User: How does a binder grip a site whose glycine-rich loops offer few side chains to hold? The target is Nodulation protein L from Bacteroidia, possibly just one domain of it.

Target: MEDIKQNNKFPEVTYDAFAPEFVNMRKEAAQLTLKFNTTGDISYLEELFERKFEDVQINPPFHCNYGGNKIQFGKKVFINFNCAFQPFGEIIIGDHAFIGPNVQMYTAIHPTDPVKRVEGESSCSKIEIGDNVWIGGGSVILPGVSIGEGCTIGAGSVVTRSIPPRSVAVGNPCRVIKTV

Starting minibinder: MTKEEKLELLMADYKFFKEFQDEEDKDEINYVPFEYKGKIIEVPISASMTIEEAEEAFKKGLNQ

Advisor: Its options are hydrogen bonds to exposed backbone and packing against nearby aromatic and aliphatic groups. All structures and binding effects here are computed, not measured. Residues numbered up to 64 are the binder's, and higher numbers are the target's. Each design is compared with the parent sequence, the best so far.

User: What does K6L+D13N+I40M do? Helix residues Lys6 and Asp13 hydrogen-bond to the backbones of Ala155 and Gly137, while Ile40, on the second strand, meets Val170 and Ile177.

Advisor: It gives a predicted loss, with no reliable placement. Disturbed hydrogen bonds could contribute, but the three changes cannot be separated.

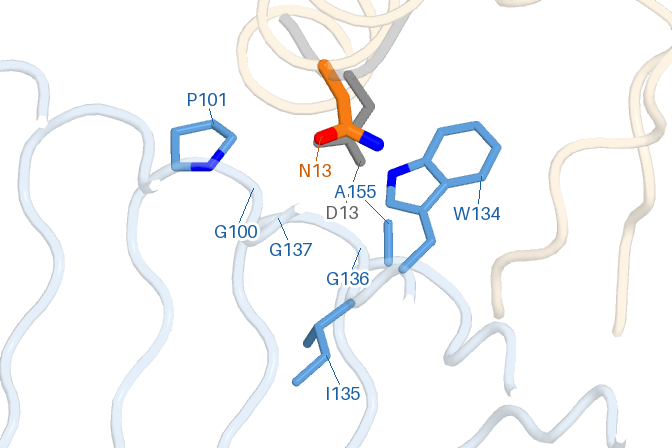
D13N near Gly136 and Gly137, with old side chains gray, new ones orange and target residues blue. The close-ups each come from a single predicted structure, whose polar contacts are dashed; a bond that most other predictions lack is treated as absent in the text.

User: And E35L? Glu35, on the first strand, touches Gly171 and hydrogen-bonds to Asn172's backbone.

Advisor: The predicted effect is negative, and the binding position becomes uncertain. Leucine may surrender that bond without adding enough packing.

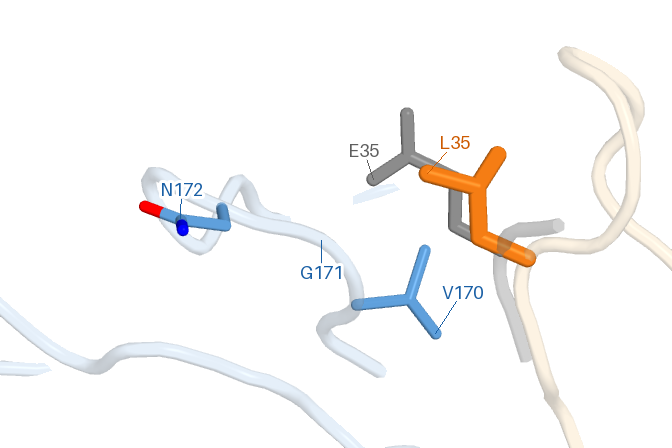
E35L beside Gly171 and Asn172.

User: K6V+D13I+P33I alters both helix hydrogen-bonding residues, plus Pro33, which rests on Thr152, Val168 and Val170.

Advisor: By the model, this is less likely to bind, and no clear arrangement emerges. Valine and isoleucine side chains cannot hydrogen-bond, which may contribute.

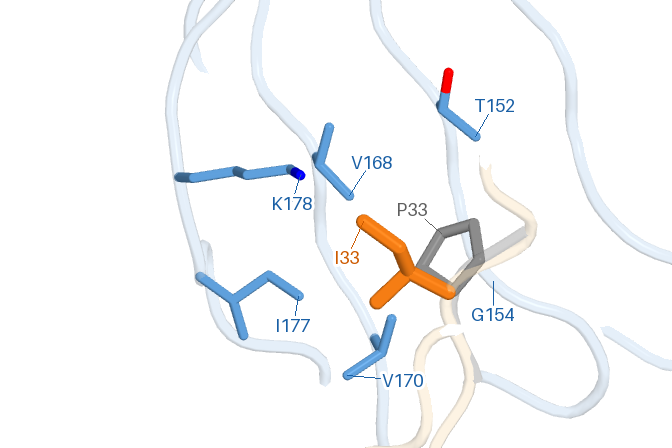
P33I overlaid on the parent pose near Thr152, Val168 and Val170.

User: What about L9F+F20D+P33V? Besides Pro33, it replaces helix residues Leu9, against Pro101, Asn102 and Gly137, and Phe20, against Phe78.

Advisor: A loss is predicted, without a dependable pose. Three packing residues change together, so none can be singled out.

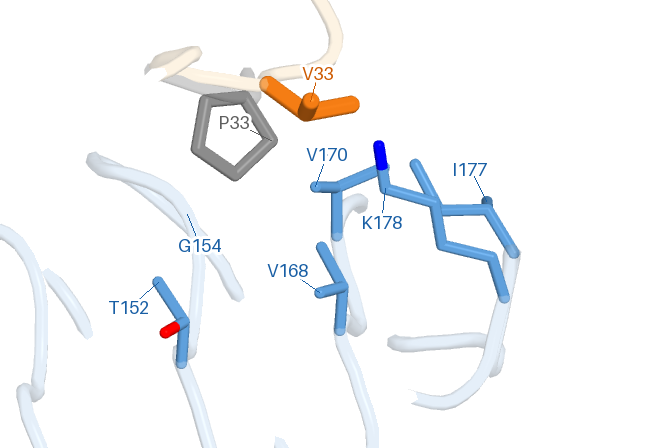
P33V overlaid on the parent pose near Val168 and Val170.

User: How does E42A fare? Glu42, on the second strand, forms a salt bridge with Lys178.

Advisor: The predicted effect is negative, and docking is uncertain. Losing the charge pair probably loosens this strand.

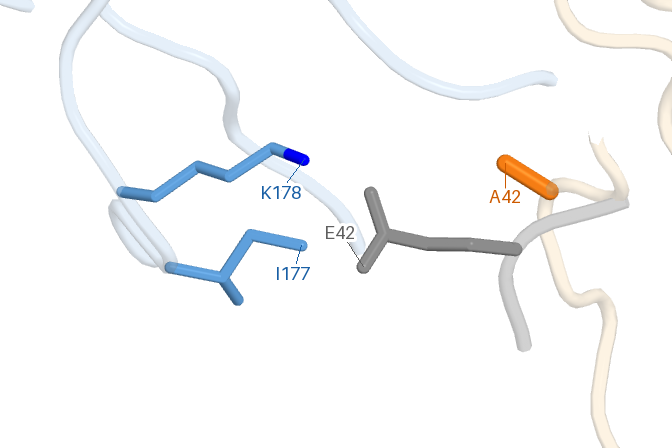
E42A overlaid on the parent pose near Ile177 and Lys178.

User: And F20N, at the residue touching Phe78?

Advisor: It brings a predicted loss and no trustworthy placement. A small polar side chain presumably cannot replace the ring's packing.

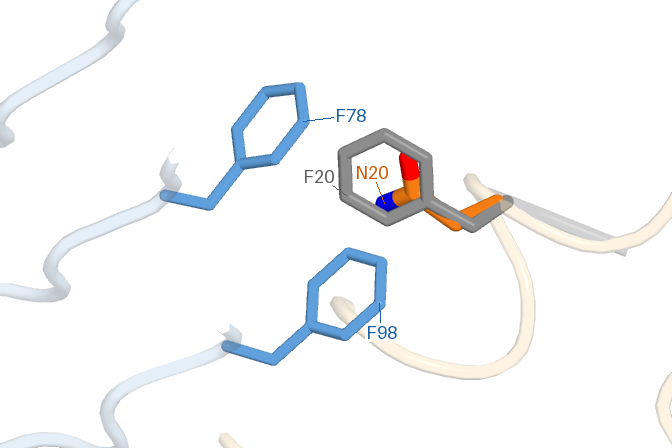
F20N overlaid on the parent pose near Phe78 and Phe98.

User: E28Q changes a loop residue with no lasting target contact. What happens?

Advisor: Predicted binding is essentially unchanged, so the parent sequence stays. Gln28 also makes no stable contact, suggesting this charge matters little.

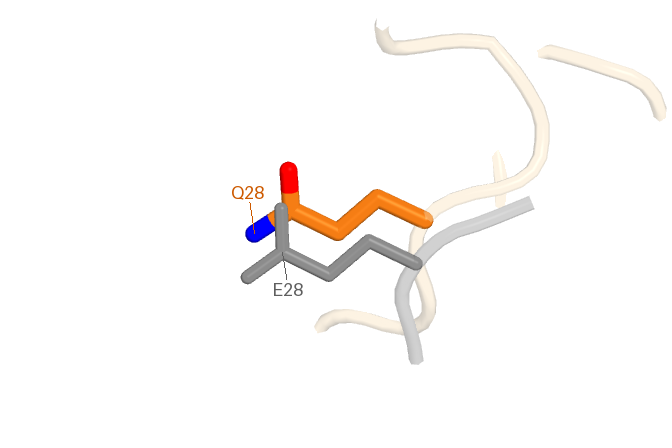
E28Q, with no target residue close enough to draw.

User: What of D13W? Asp13 lies against Gly136 while bonding to Gly137.

Advisor: The design is less likely to bind, by the model, and its position is unresolved. Tryptophan probably crowds the loop and cannot accept the backbone hydrogen bond.

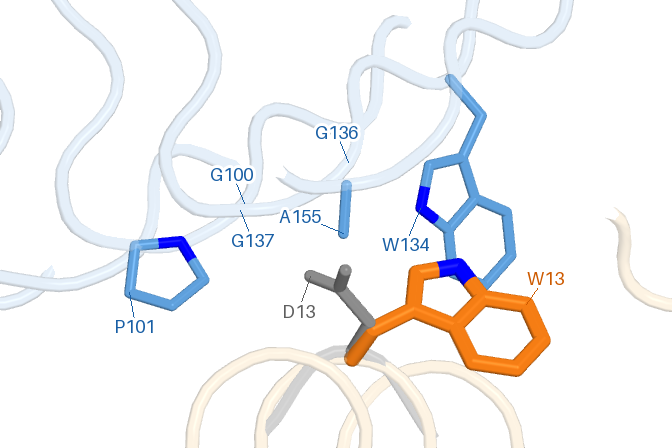
D13W overlaid on the parent pose near Gly136 and Gly137.

User: K6M+Y31E+E35F replaces the hydrogen-bonding partners of Ala155 and Asn172, plus strand residue Tyr31, which lacks a regular contact. The result?

Advisor: A large predicted gain makes this the parent sequence. Met6 grazes Ala155 and Gly156, and Glu31 brushes Lys178. Phe35 lies against Gly171 and Asn172, Pro33 reaches Gly154, and Phe34 meets Ala155. The backbones of Pro33 and Phe35 now both hydrogen-bond with Ala155's backbone. This strand-like pairing plausibly explains the gain, though no single change can claim it.

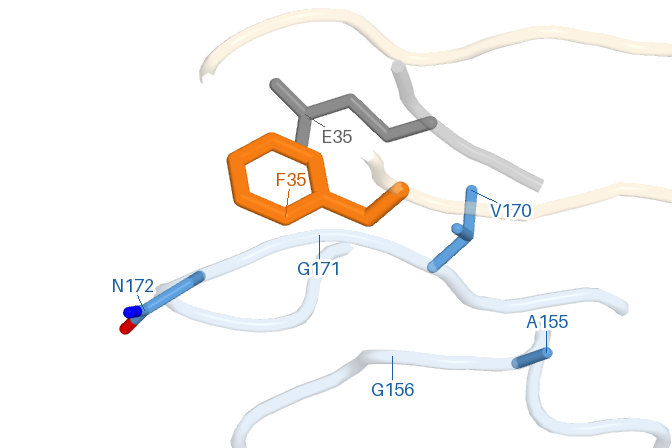
E35F near Ala155, Gly171 and Asn172.

User: What does P33D+F34L+F35L do to those three strand residues around Ala155?

Advisor: The predicted effect is strongly negative, with no convincing pose. Removing two aromatic rings and putting charge beside the valines may unseat the strand.

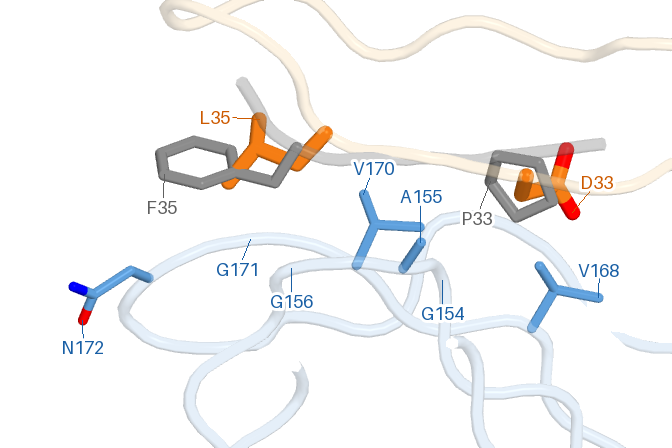
P33D and F35L near Ala155, Val168, Val170 and Asn172.

User: And F16H? In the parent sequence, helix residue Phe16 sits against Phe78 and Phe98.

Advisor: That is a predicted gain, and it is carried forward. His16 keeps both partners. A smaller, more polar ring may suit this spot, but the contacts alone do not explain the improvement.

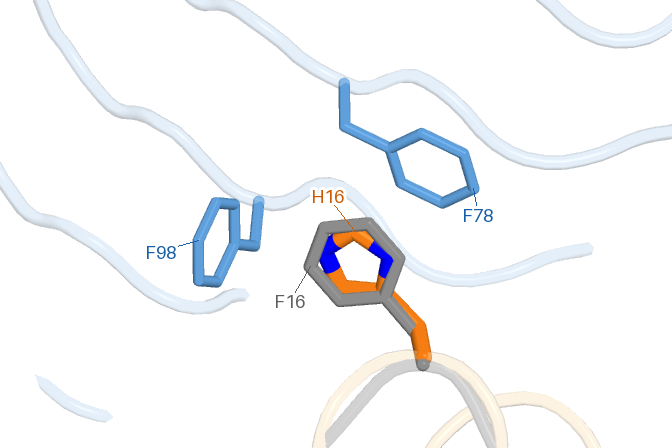
F16H beside Phe78 and Phe98.

User: How about E31Q+F34M+E42D? Glu31 skims Lys178, Phe34 touches Ala155, and Glu42 contacts Ile177 while pairing with Lys178.

Advisor: A large loss is predicted. Met34 retains Ala155, but Gln31 and Asp42 hold no persistent contacts. The helix also loses packing on Pro101, Gly136 and Trp134. Aspartate may be too short for the salt bridge, though its effect is not isolated.

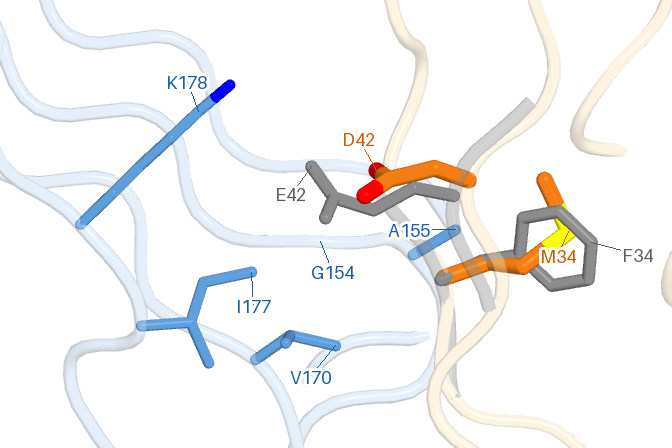
F34M and E42D near Ala155, Ile177 and Lys178.

User: M6N+F34W+F35H changes three residues that contact Ala155. How does it compare?

Advisor: By the model, it is far less likely to bind, and cannot be placed reliably. Added polarity at 6 and 35, or bulk at 34, could disrupt the fit.

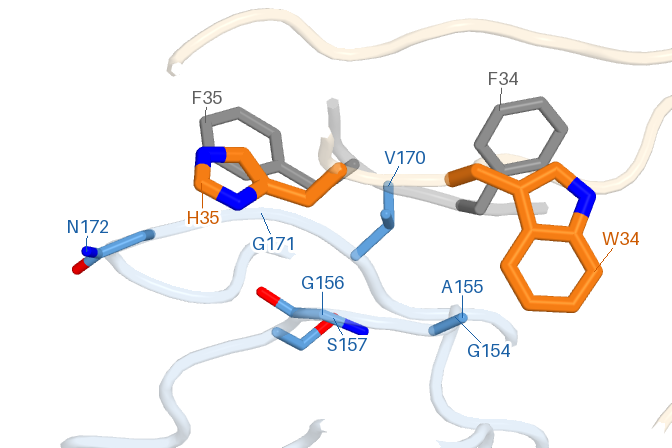
F35H and F34W near Ala155, Gly171 and Asn172.

User: What about L9F+A12G+P33R? Leu9 and Ala12 share Pro101, Ala12 also meets Phe81, and Pro33 covers the valine patch.

Advisor: It yields a large predicted loss and no settled arrangement. Glycine may weaken the helix, while phenylalanine and arginine may fit poorly; their shares are unknown.

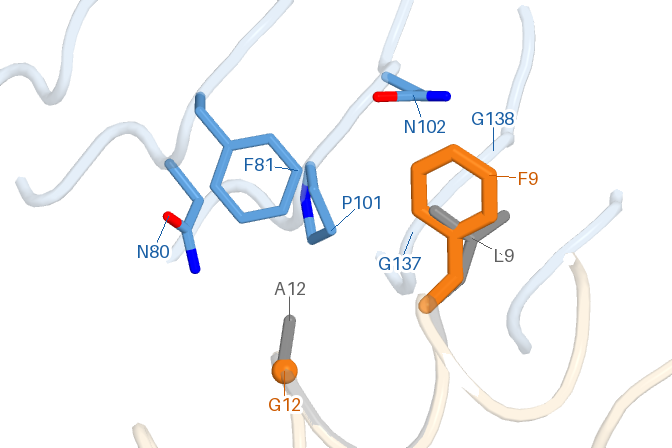
L9F and A12G overlaid on the parent pose near Phe81, Pro101 and Asn102.

User: And F17Y+N30I+Y36F? Helix residue Phe17 rests on Trp134, while strand residues Asn30 and Tyr36 have no consistent target partner.

Advisor: The predicted effect is positive, and all three enter the parent sequence. Tyr17 keeps Trp134, Ile30 joins it there, and Phe36 still lacks a partner. Fuller coverage of the indole is a plausible reason, but no change is tested alone.

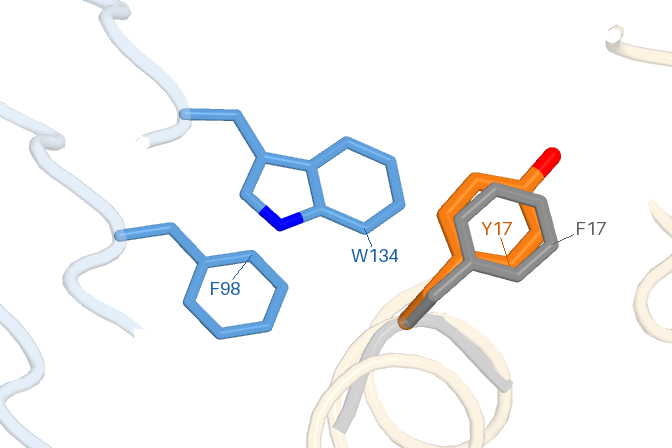
F17Y near Phe98 and Trp134.

User: E8I alters a helix residue with no sustained target contact. What follows?

Advisor: A large predicted loss follows, with the pose in doubt. The contacts do not explain it.

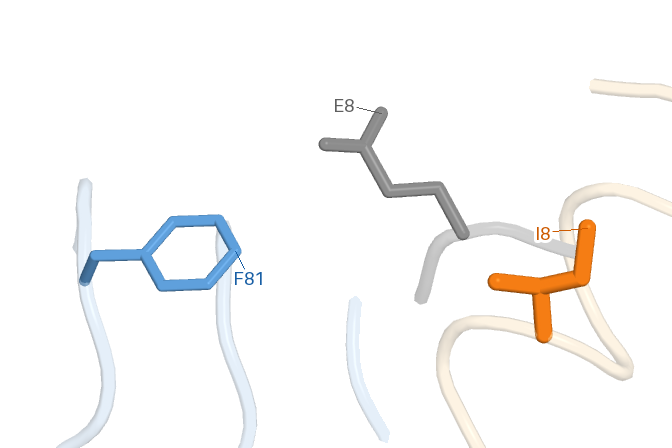
E8I near Phe81.

User: What does D13S do where Asp13 meets Gly136 and Gly137?

Advisor: Binding is less likely, by the model. Ser13 only brushes its neighbours, including Pro101, Trp134 and Gly137. The hydrogen bond disappears, as does Pro33's contact with Val170. Since tryptophan also loses here, aspartate's reach and charge probably suit this loop.

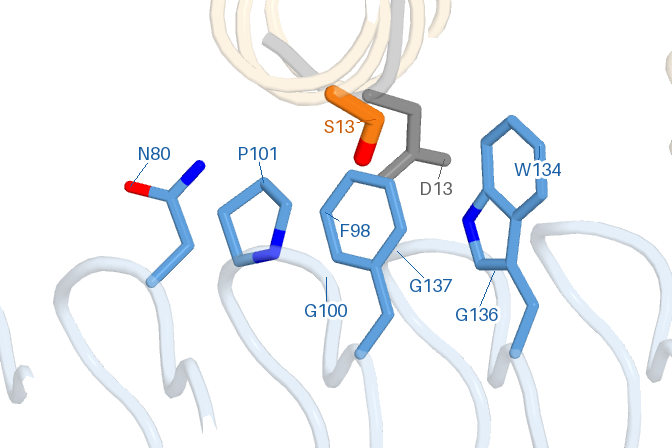
D13S near Pro101, Trp134, Gly136 and Gly137.

User: And E8K+P33L+E42T? Glu8 has no fixed partner, Pro33 contacts Thr152, Gly154, Ala155 and both valines, and Glu42 meets Ile177 and Lys178.

Advisor: The predicted effect is strongly negative. Lys8 reaches Phe81. Leu33 keeps Gly154, Val170 and the Ala155 bond, trading Thr152 and Val168 for Ile177. Thr42 holds nothing steadily, while Asp13 loses packing on Gly136 and Ile40 on Ile177. The missing salt bridge and shifted packing may both contribute.

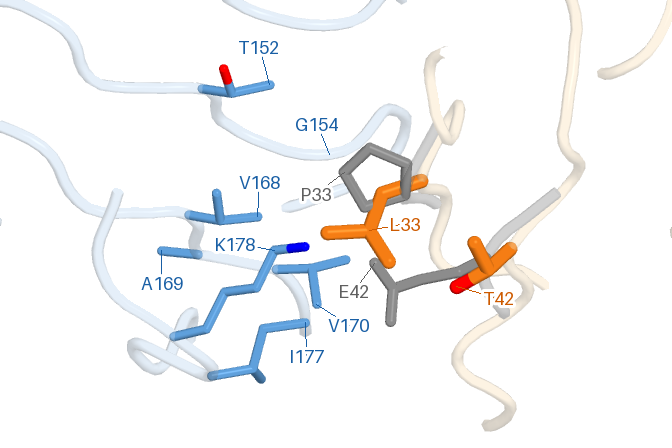
P33L and E42T near Val168, Val170, Ile177 and Lys178.

User: Which design is best overall?

Advisor: The one carrying K6M+F16H+F17Y+N30I+Y31E+E35F+Y36F, a large predicted gain over the start, with a confidently modelled interface.

Final sequence: MTKEEMLELLMADYKHYKEFQDEEDKDEIIEVPFFFKGKIIEVPISASMTIEEAEEAFKKGLNQ

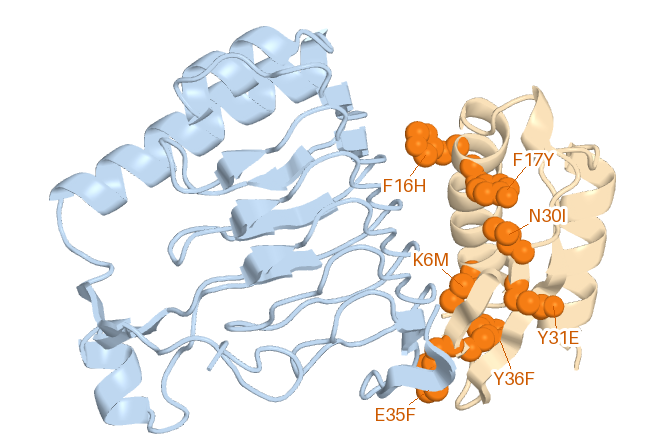
The final complex, with the target pale blue, the binder pale orange and changed side chains as orange spheres.

User: What does this target want from a binder?

Advisor: The predictions favor a strand whose backbone pairs with Ala155, with compact Pro33 on the valine patch and phenylalanines at 34 and 35. Met6 also touches Ala155. Along the helix, they favor small-to-medium nonpolar residues, Leu9 and Ala12, at Pro101, aspartate at 13 for Gly137's backbone, and histidine at 16 against Phe78 and Phe98. Aromatic Tyr17 and aliphatic Ile30 cover Trp134. On the second strand, Ile40 supplies hydrophobic packing and Glu42 a long acidic partner for Lys178. Many of these preferences rest on grouped changes or on contacts alone.

The predictions argue against replacing Asp13 or Pro33, shortening or neutralizing Glu42, and putting isoleucine at 8. Small polar residues at 20 also fare poorly in the starting design, although Phe20 is not among the final contacts.